A serine at the start of a helix, set between an aspartate and an isoleucine, lay at the heart of the site on the petrobactin biosynthesis protein AsbD from Bacillales. The binder was an antibody Fv, with heavy (HC) and light (LC) chains each numbered sequentially. All structures and binding outcomes here were computer predictions, not measurements.

Target sequence: MTRQQLIKSIYDIMENSLELQTLSSFNEDARLNEDLYMDSIMVLQLILHIELDLGISIPDEVLVPRDFKTVGTLASFLEKQQKVV

Starting design: VH: EVQLVESGGGLVKPGGSLKLSCAASGFTFSRHYMSWVRQTPEKRLEWVAMINHPGDRKYYPDSVKGRFTISRDNAKNTLYLQMSSLRSEDTAMYYCARVGDWGEFAYWGQGTLVTVSA VL: DIQMTQSPASQSASLGESVTITCLASQTVVILLAWYQQKPGKSPQLLIYAASYLADGVPSRFSGSGSGTKFSFKISSLQAEDFVSYYCQQSFSYPLTFGGGTKLEIK

The two are predicted to dock like this:
Amino acid sequence: MTRQQLIKSIYDIMENSLELQTLSSFNEDARLNEDLYMDSIMVLQLILHIELDLGISIPDEVLVPRDFKTVGTLASFLEKQQKVV
Amino acid sequence: EVQLVESGGGLVKPGGSLKLSCAASGFTFSRHYMSWVRQTPEKRLEWVAMINHPGDRKYYPDSVKGRFTISRDNAKNTLYLQMSSLRSEDTAMYYCARVGDWGEFAYWGQGTLVTVSA
Amino acid sequence: DIQMTQSPASQSASLGESVTITCLASQTVVILLAWYQQKPGKSPQLLIYAASYLADGVPSRFSGSGSGTKFSFKISSLQAEDFVSYYCQQSFSYPLTFGGGTKLEIK
């Protein structure tokens, strides 16, 4: 998937699966906690939906806190992670 | 420098009520989840309440649900805990804490003591 | 509810030794596990978040590892100030829960 497709998929999961009410603040620089009001449980739910809906493997050992700071860092992480076979 | 200062603790009889406050400074208060955590006389740590950024989502364990209400005033940089129907097992040091991105309690106040005794 | 079983409850050790404290979760918490230090008369202080990441200003002699249900916390080269209490905490599921604590005592 392209970076734009990944960002759209993140938006769609946040809207439909997590039912976030903060998506008017959504952009690549948006911080998941400070700007989109996600707690740690919502972040884990987002990861699970990405694995299930997009087929990208995200095992526990690749979880690095910095990759989940903003929409942009998450998108970059997913670009890299989808190349792992 | 992040600072959290609790107040409002004291001695109260069973069935009584008490309101705790936590004054926050050194960070943008409205951009963080906030929590109350208590430590019992036996030194057990117990999570008591959590509140999101605008205060429209609140979380409690069953042990305090219906008796305690967390709230915040972002204009005053203040977190509150309204306690009612207090019991002896609510006796503890009550801490205000800032919640990090992964649910950790990154910063704690000094605590305020609540004693519930007949 | 996720129960956090912390062991040992008490540990004696000498200066310069290393110790390991364990937390077992009753269900997976992935990496949502934090470790705290508490000195007598003080509030807890965050040492480690996300199982293995040091909080700002925490000395490198402290480390954490694990994921899922089993987590370890290690102090290498024990200093005098390290003989205090330690707690783990999970943030995967409400209610958020703590381990029972470990008191580290000088031999």
């Amino acid at each position: 998937m392209t970076r734009q497709q990944l960002i759209k998929s993140i938006y769609d999961i946040m809207e439909n699966s997590l039912e976030l009410q903060t998506l008017s603040s959504f952009n690549e620089d948006a911080r998941l906690n400070e700007d989109l009001y996600m707690d740690s449980i919502m972040v884990l739910q987002l990861i699970l939906h990405i694995e299930l809906d997009l087929g990208i493997s995200i095992p526990d050992e690749v979880l690095v806190p910095r990759d989940f700071k903003t929409v942009g860092t998450l998108a970059s992480f997913l670009e890299k992670q989808q190349k792992v076979v | 420098e992040v600072q959290l200062v609790e107040s409002g603790g004291g001695l109260v009889k069973p069935g009584g009520s008490l309101k705790l406050s936590c004054a926050a400074s050194g960070f943008t208060f409205s951009r963080h989840y906030m929590s109350w955590v208590r430590q019992t006389p036996e030194k057990r740590l117990e999570w008591v309440a959590m509140i999101n950024h605008p205060g429209d989502r609140k979380y409690y364990p069953d042990s305090v649900k219906g008796r305690f209400t967390i709230s915040r005033d972002n204009a005053k940089n203040t977190l509150y805990l309204q306690m009612s129907s207090l019991r002896s097992e609510d006796t503890a040091m009550y801490y205000c804490a800032r919640v990090g991105d992964w649910g950790e309690f990154a910063y704690w106040g000094q605590g305020t003591l609540v004693t519930v005794s007949a | 509810d996720i129960q956090m079983t912390q062991s040992p409850a008490s540990q004696s050790a000498s200066l310069g030794e290393s110790v390991t404290i364990t937390c077992l979760a009753s269900q997976t918490v992935v990496i949502l596990l934090a470790w705290y230090q508490q000195k007598p008369g003080k509030s807890p202080q965050l040492l480690i978040y996300a199982a293995s990441y040091l909080a700002d200003g925490v000395p490198s002699r402290f480390s954490g590892s694990g994921s899922g249900t089993k987590f370890s916390f290690k102090i290498s080269s024990l200093q005098a100030e390290d003989f205090v209490s330690y707690y783990c905490q999970q943030s995967f599921s409400y209610p958020l829960t703590f381990g029972g604590g470990t008191k580290l005592e000088i031999k």

The HC met the target around Asn33, Tyr37 and Phe68, while the LC covered that serine, Ser40, along with Leu44 and the stretch from Asp60 to Pro65. Residues without an HC or LC label belong to the target. Each design was compared with the parent sequence, the best one up to that point.

The first design changed LC serine 91 to tyrosine and LC tyrosine 94 to proline, and predicted binding was greatly reduced. In the parent, the LC Ser91 backbone hydrogen-bonded to Ser40, while LC Tyr94 hydrogen-bonded to Asp39 and lay against Ile41. The variant could not be placed reliably. Crowding at the first position or the lost hydroxyl at the second could have been responsible.

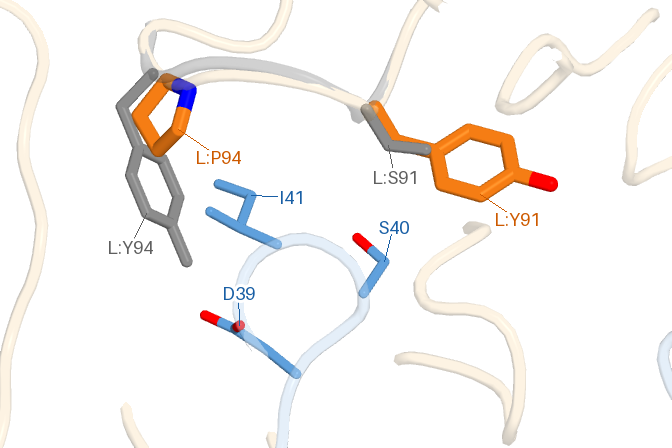
LC serine 91 to tyrosine and tyrosine 94 to proline, overlaid on the parent pose, with old side chains gray, new ones orange and target Asp39, Ser40 and Ile41 blue. Throughout, dashed lines are the polar contacts of just the one model drawn; a bond that most other predictions lack is treated as absent in the text.

Mutating LC phenylalanine 92 to tyrosine improved predicted binding. Both rings rested on Leu44 and the hydroxyl found no partner, so the contacts did not explain the gain. This became the parent sequence.

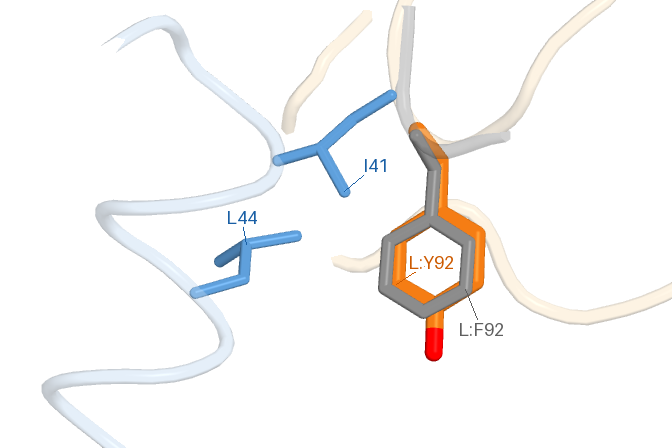
LC phenylalanine 92 to tyrosine, with target Ile41 and Leu44.

LC leucine 32 to lysine ranked far lower. The leucine had fitted against Ser40 and Leu44, and the lysine variant had no dependable binding position. A charge was probably costly to bury against this largely nonpolar helix face.

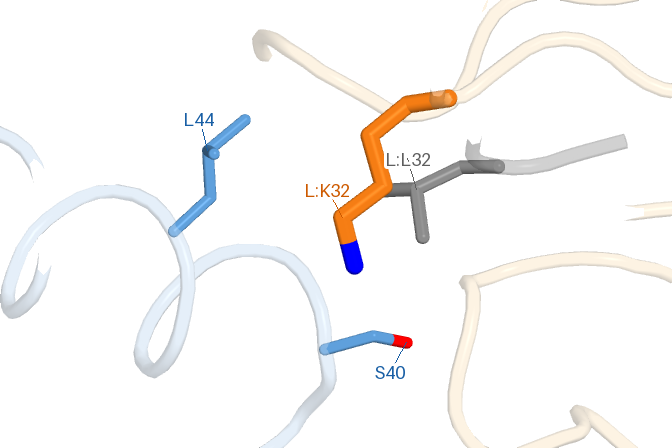
LC leucine 32 to lysine, beside target Ser40 and Leu44.

With LC alanine 50 to glutamate came a large predicted loss. The alanine had only grazed Pro65, and the new complex was too uncertain to interpret. Most likely the gap offered neither room nor a partner for a carboxylate.

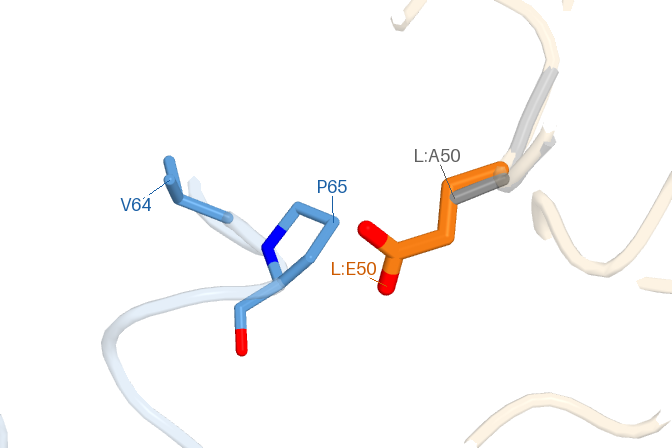
LC alanine 50 to glutamate, overlaid on the parent pose near target Val64 and Pro65.

LC serine 91 to asparagine came out behind in the prediction. The hydrogen bond to Ser40 survived, as it came from the LC backbone. The larger amide added no contact and may have been awkward to accommodate.

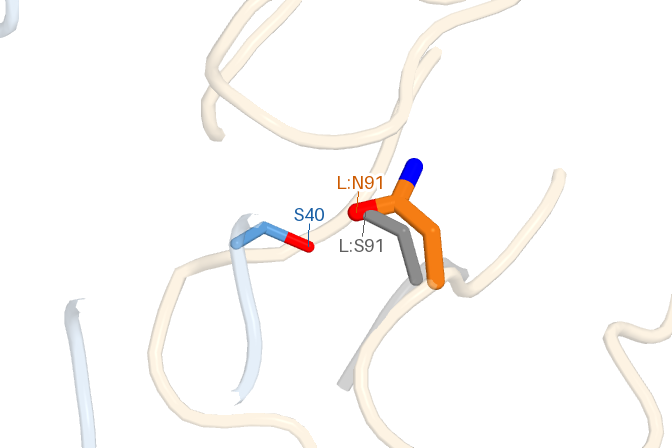
LC serine 91 to asparagine, next to target Ser40.

The next design paired HC histidine 53 to tyrosine with LC tyrosine 92 to lysine, and predicted binding was much weaker. The histidine had hydrogen-bonded to both the side chain and backbone of Asn33 and leaned on Tyr37; the LC tyrosine had covered Leu44. No clear arrangement emerged, and disruption of the histidine's bonds could not be separated from a new charge beside a leucine.

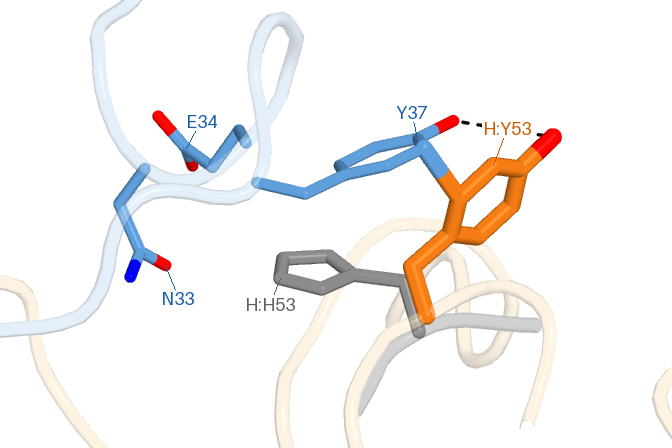
HC histidine 53 to tyrosine, with target Asn33, Glu34 and Tyr37.

HC glycine 103 to threonine, together with LC isoleucine 31 to valine, ranked lower. Where the glycine had scarcely reached Ser40, the threonine hydrogen-bonded to its backbone and side chain. The valine kept the contact with Leu63, and LC Ala50 settled against Pro65. Extra hydrogen bonds thus did not guarantee a gain, although this design alone could not show which mutation carried the cost.

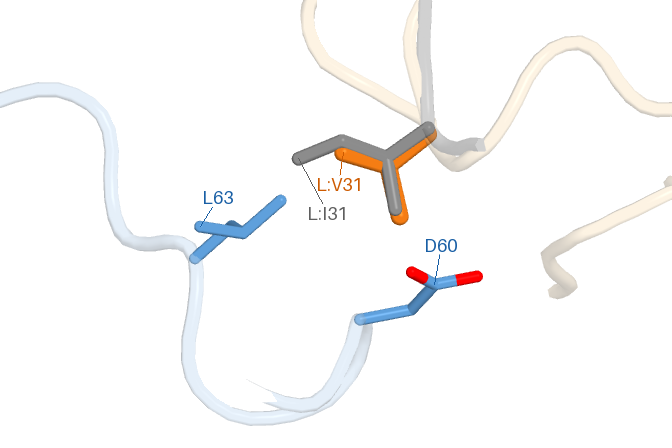
LC isoleucine 31 to valine, near target Asp60 and Leu63.

Predicted binding fell sharply with HC tryptophan 102 to tyrosine. The indole had lain against Pro65 and Phe68, and without it the Fv was not placed with any certainty. A smaller, more polar ring presumably covered this hydrophobic patch poorly.

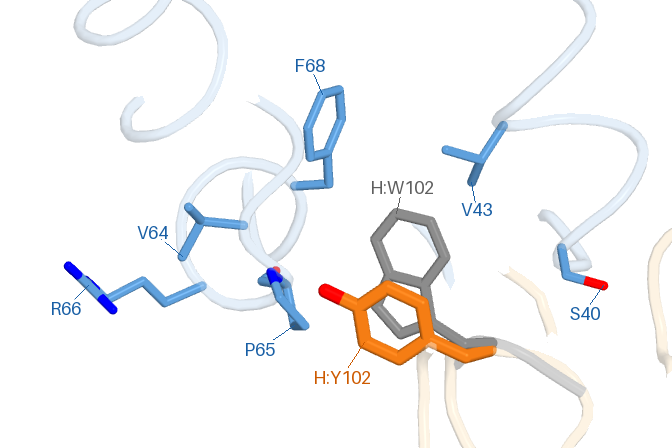
HC tryptophan 102 to tyrosine, overlaid on the parent pose among target Ser40, Val43, Val64, Pro65, Arg66 and Phe68.

LC isoleucine 31 to phenylalanine came out far behind in the prediction. The isoleucine had sat against Leu63, whereas the aromatic variant yielded no trustworthy complex. Since both side chains are hydrophobic, size or shape was the likely problem.

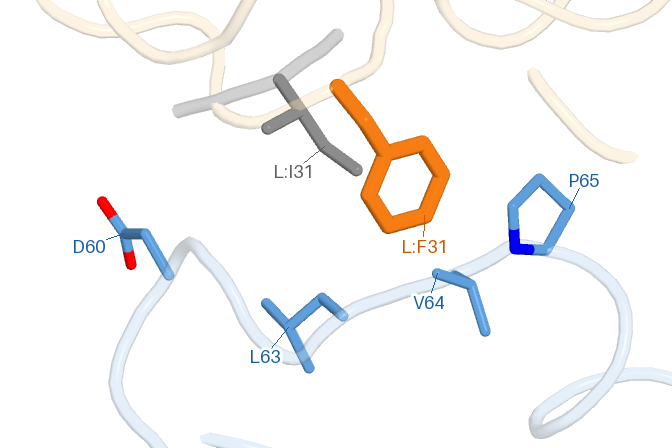
LC isoleucine 31 to phenylalanine, with target Asp60, Leu63, Val64 and Pro65.

Combining HC tyrosine 33 to arginine with HC aspartate 101 to histidine gave a large predicted loss. The tyrosine had hydrogen-bonded to the Tyr37 backbone and touched Asp39. The aspartate, though close to the like-charged Glu34, had hydrogen-bonded to Asn33 and formed a salt bridge with Lys69. The variant's position was unresolved. Adding positive charge might seem suited to an acidic target, but both mutations replaced residues with specific partners, and either could have caused the loss.

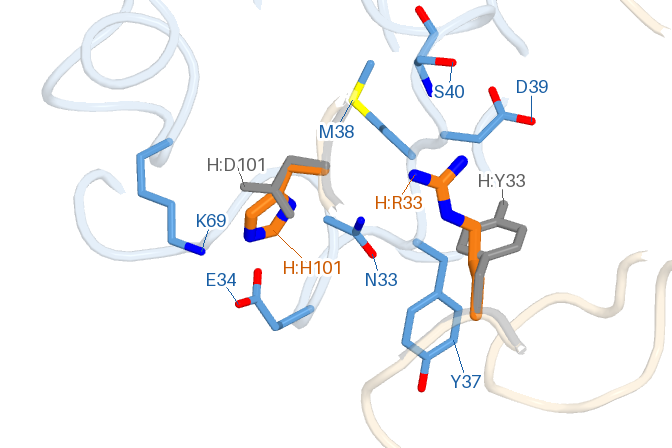
HC tyrosine 33 to arginine and aspartate 101 to histidine, overlaid on the parent pose with target Asn33, Glu34, Tyr37, Met38, Asp39, Ser40 and Lys69.

LC valine 30 to serine, with LC serine 91 to alanine, made predicted binding stronger. The valine had merely pressed against Asp60, while the serine hydrogen-bonded to it, a plausible improvement beside a carboxylate. The alanine preserved the backbone bond to Ser40, which needed no side-chain hydroxyl. Neither mutation was tested alone, and both passed into the new parent sequence.

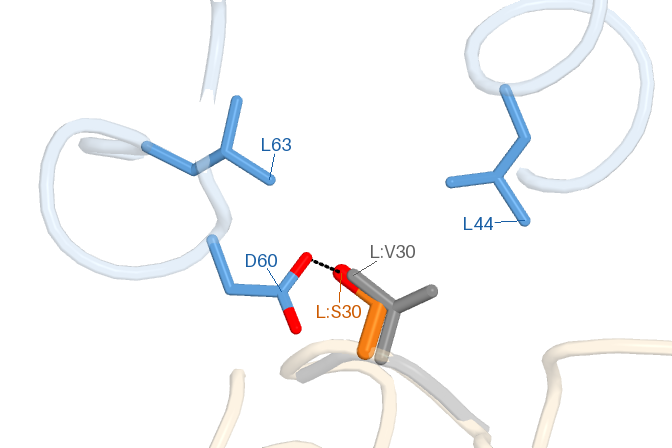
LC valine 30 to serine, with target Leu44, Asp60 and Leu63.

LC isoleucine 31 to valine, this time by itself, left predicted binding essentially unchanged. The valine still met Leu63 and also touched Asp60, so a slightly smaller branched residue seemed adequate. This pointed to HC Thr103 as the cause of the earlier paired loss, though the parent had since changed. The isoleucine was kept.

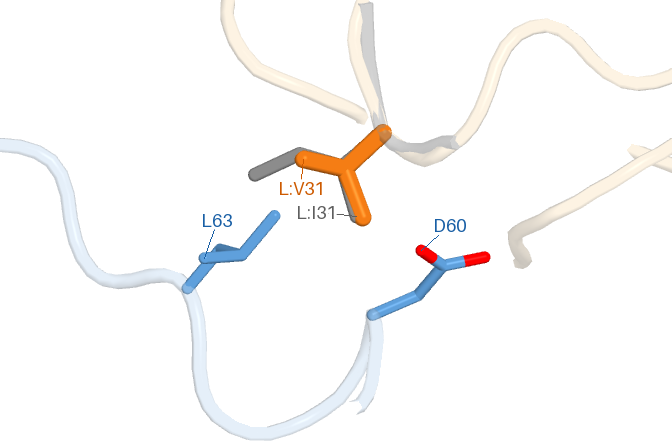
LC isoleucine 31 to valine, beside target Asp60 and Leu63.

Changing LC tyrosine 94 to threonine reduced predicted binding greatly. The hydrogen bond to Asp39 disappeared, and the contact with Ile41 became marginal. HC Tyr33 switched its hydrogen bond from the Tyr37 backbone to Asp39, evidently without making up the difference. Threonine also has a hydroxyl, but apparently lacked the reach and surface of the ring.

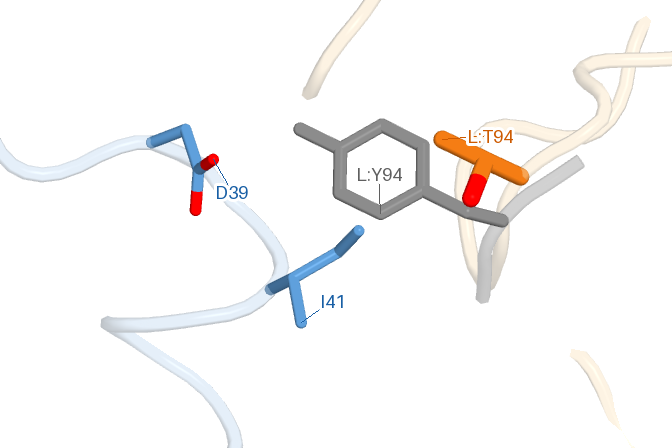
LC tyrosine 94 to threonine, with target Asp39 and Ile41.

LC tyrosine 53 to aspartate ranked much lower. The aspartate still contacted Pro65, as the tyrosine had, and LC Ala50 now did too. The loss probably reflected the nature of the contact: an aromatic face complements a proline ring, whereas a carboxylate does not and adds negative charge near an acidic protein.

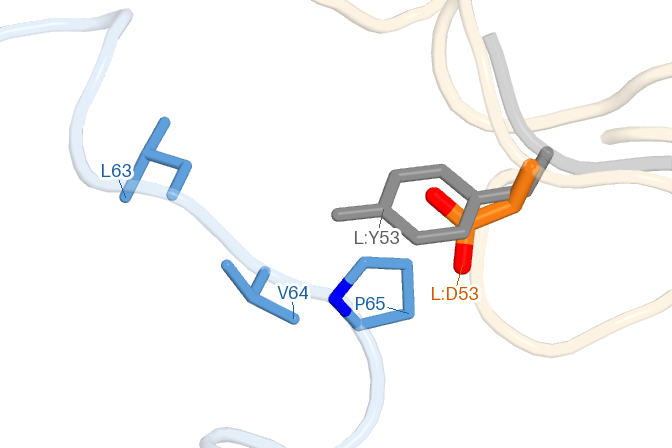
LC tyrosine 53 to aspartate, with target Leu63, Val64 and Pro65.

LC tyrosine 92 to alanine produced a large predicted gain and was kept. The ring had rested on Leu44, while the alanine only brushed Ile41 and Leu44. Contacts appeared elsewhere, however: HC Tyr33 with Tyr37, HC Trp102 with Val43, and LC Ser67 with Asp60. Removing the bulk may have let the whole Fv seat better, although that would not explain why tyrosine had earlier outranked phenylalanine.

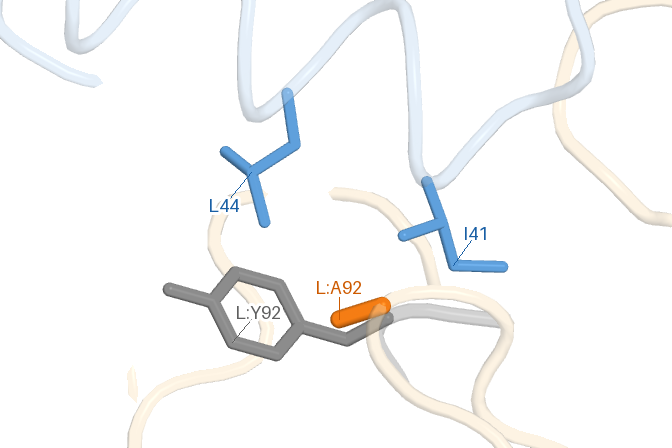
LC tyrosine 92 to alanine, with target Ile41 and Leu44.

This design was the best overall, ranking far above the start with a confidently predicted interface. Its net mutations were LC valine 30 to serine, serine 91 to alanine and phenylalanine 92 to alanine.

Final design: VH: EVQLVESGGGLVKPGGSLKLSCAASGFTFSRHYMSWVRQTPEKRLEWVAMINHPGDRKYYPDSVKGRFTISRDNAKNTLYLQMSSLRSEDTAMYYCARVGDWGEFAYWGQGTLVTVSA VL: DIQMTQSPASQSASLGESVTITCLASQTVSILLAWYQQKPGKSPQLLIYAASYLADGVPSRFSGSGSGTKFSFKISSLQAEDFVSYYCQQAASYPLTFGGGTKLEIK

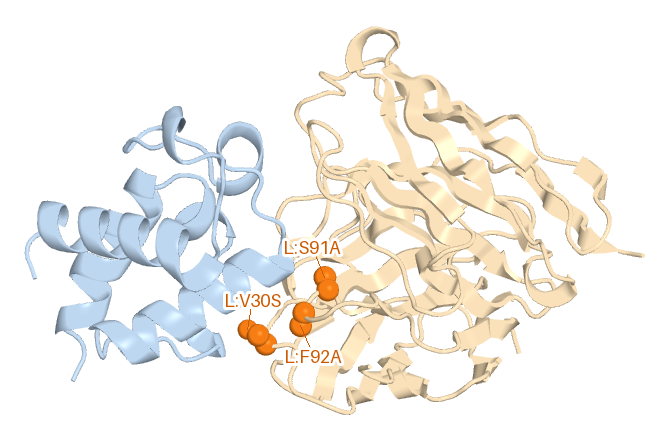
The final complex, with the target pale blue, the binder pale orange and side chains that differ from the start as orange spheres.

On this target, the predictions favored large aromatics at particular places: HC Trp102 over Val43, Pro65 and Phe68, LC Tyr53 against Pro65, and LC Tyr94 spanning Asp39 and Ile41. They favored aliphatic side chains between these, with leucine at LC 32 against Ser40 and Leu44, and isoleucine or valine at LC 31 against Leu63. Small residues did best at LC 50, 91 and 92, and probably at HC 103. The polar rim appeared to want matched partners, namely HC His53 and Asp101 for Asn33, the same aspartate for Lys69, HC Tyr33 for the Tyr37 backbone and LC Ser30 for Asp60, though these were only tested in paired mutations. The predictions argued against charges beside Leu44 or Pro65, extra bulk near Ser40 or Leu63, and smaller replacements for HC Trp102, LC Tyr53 or LC Tyr94.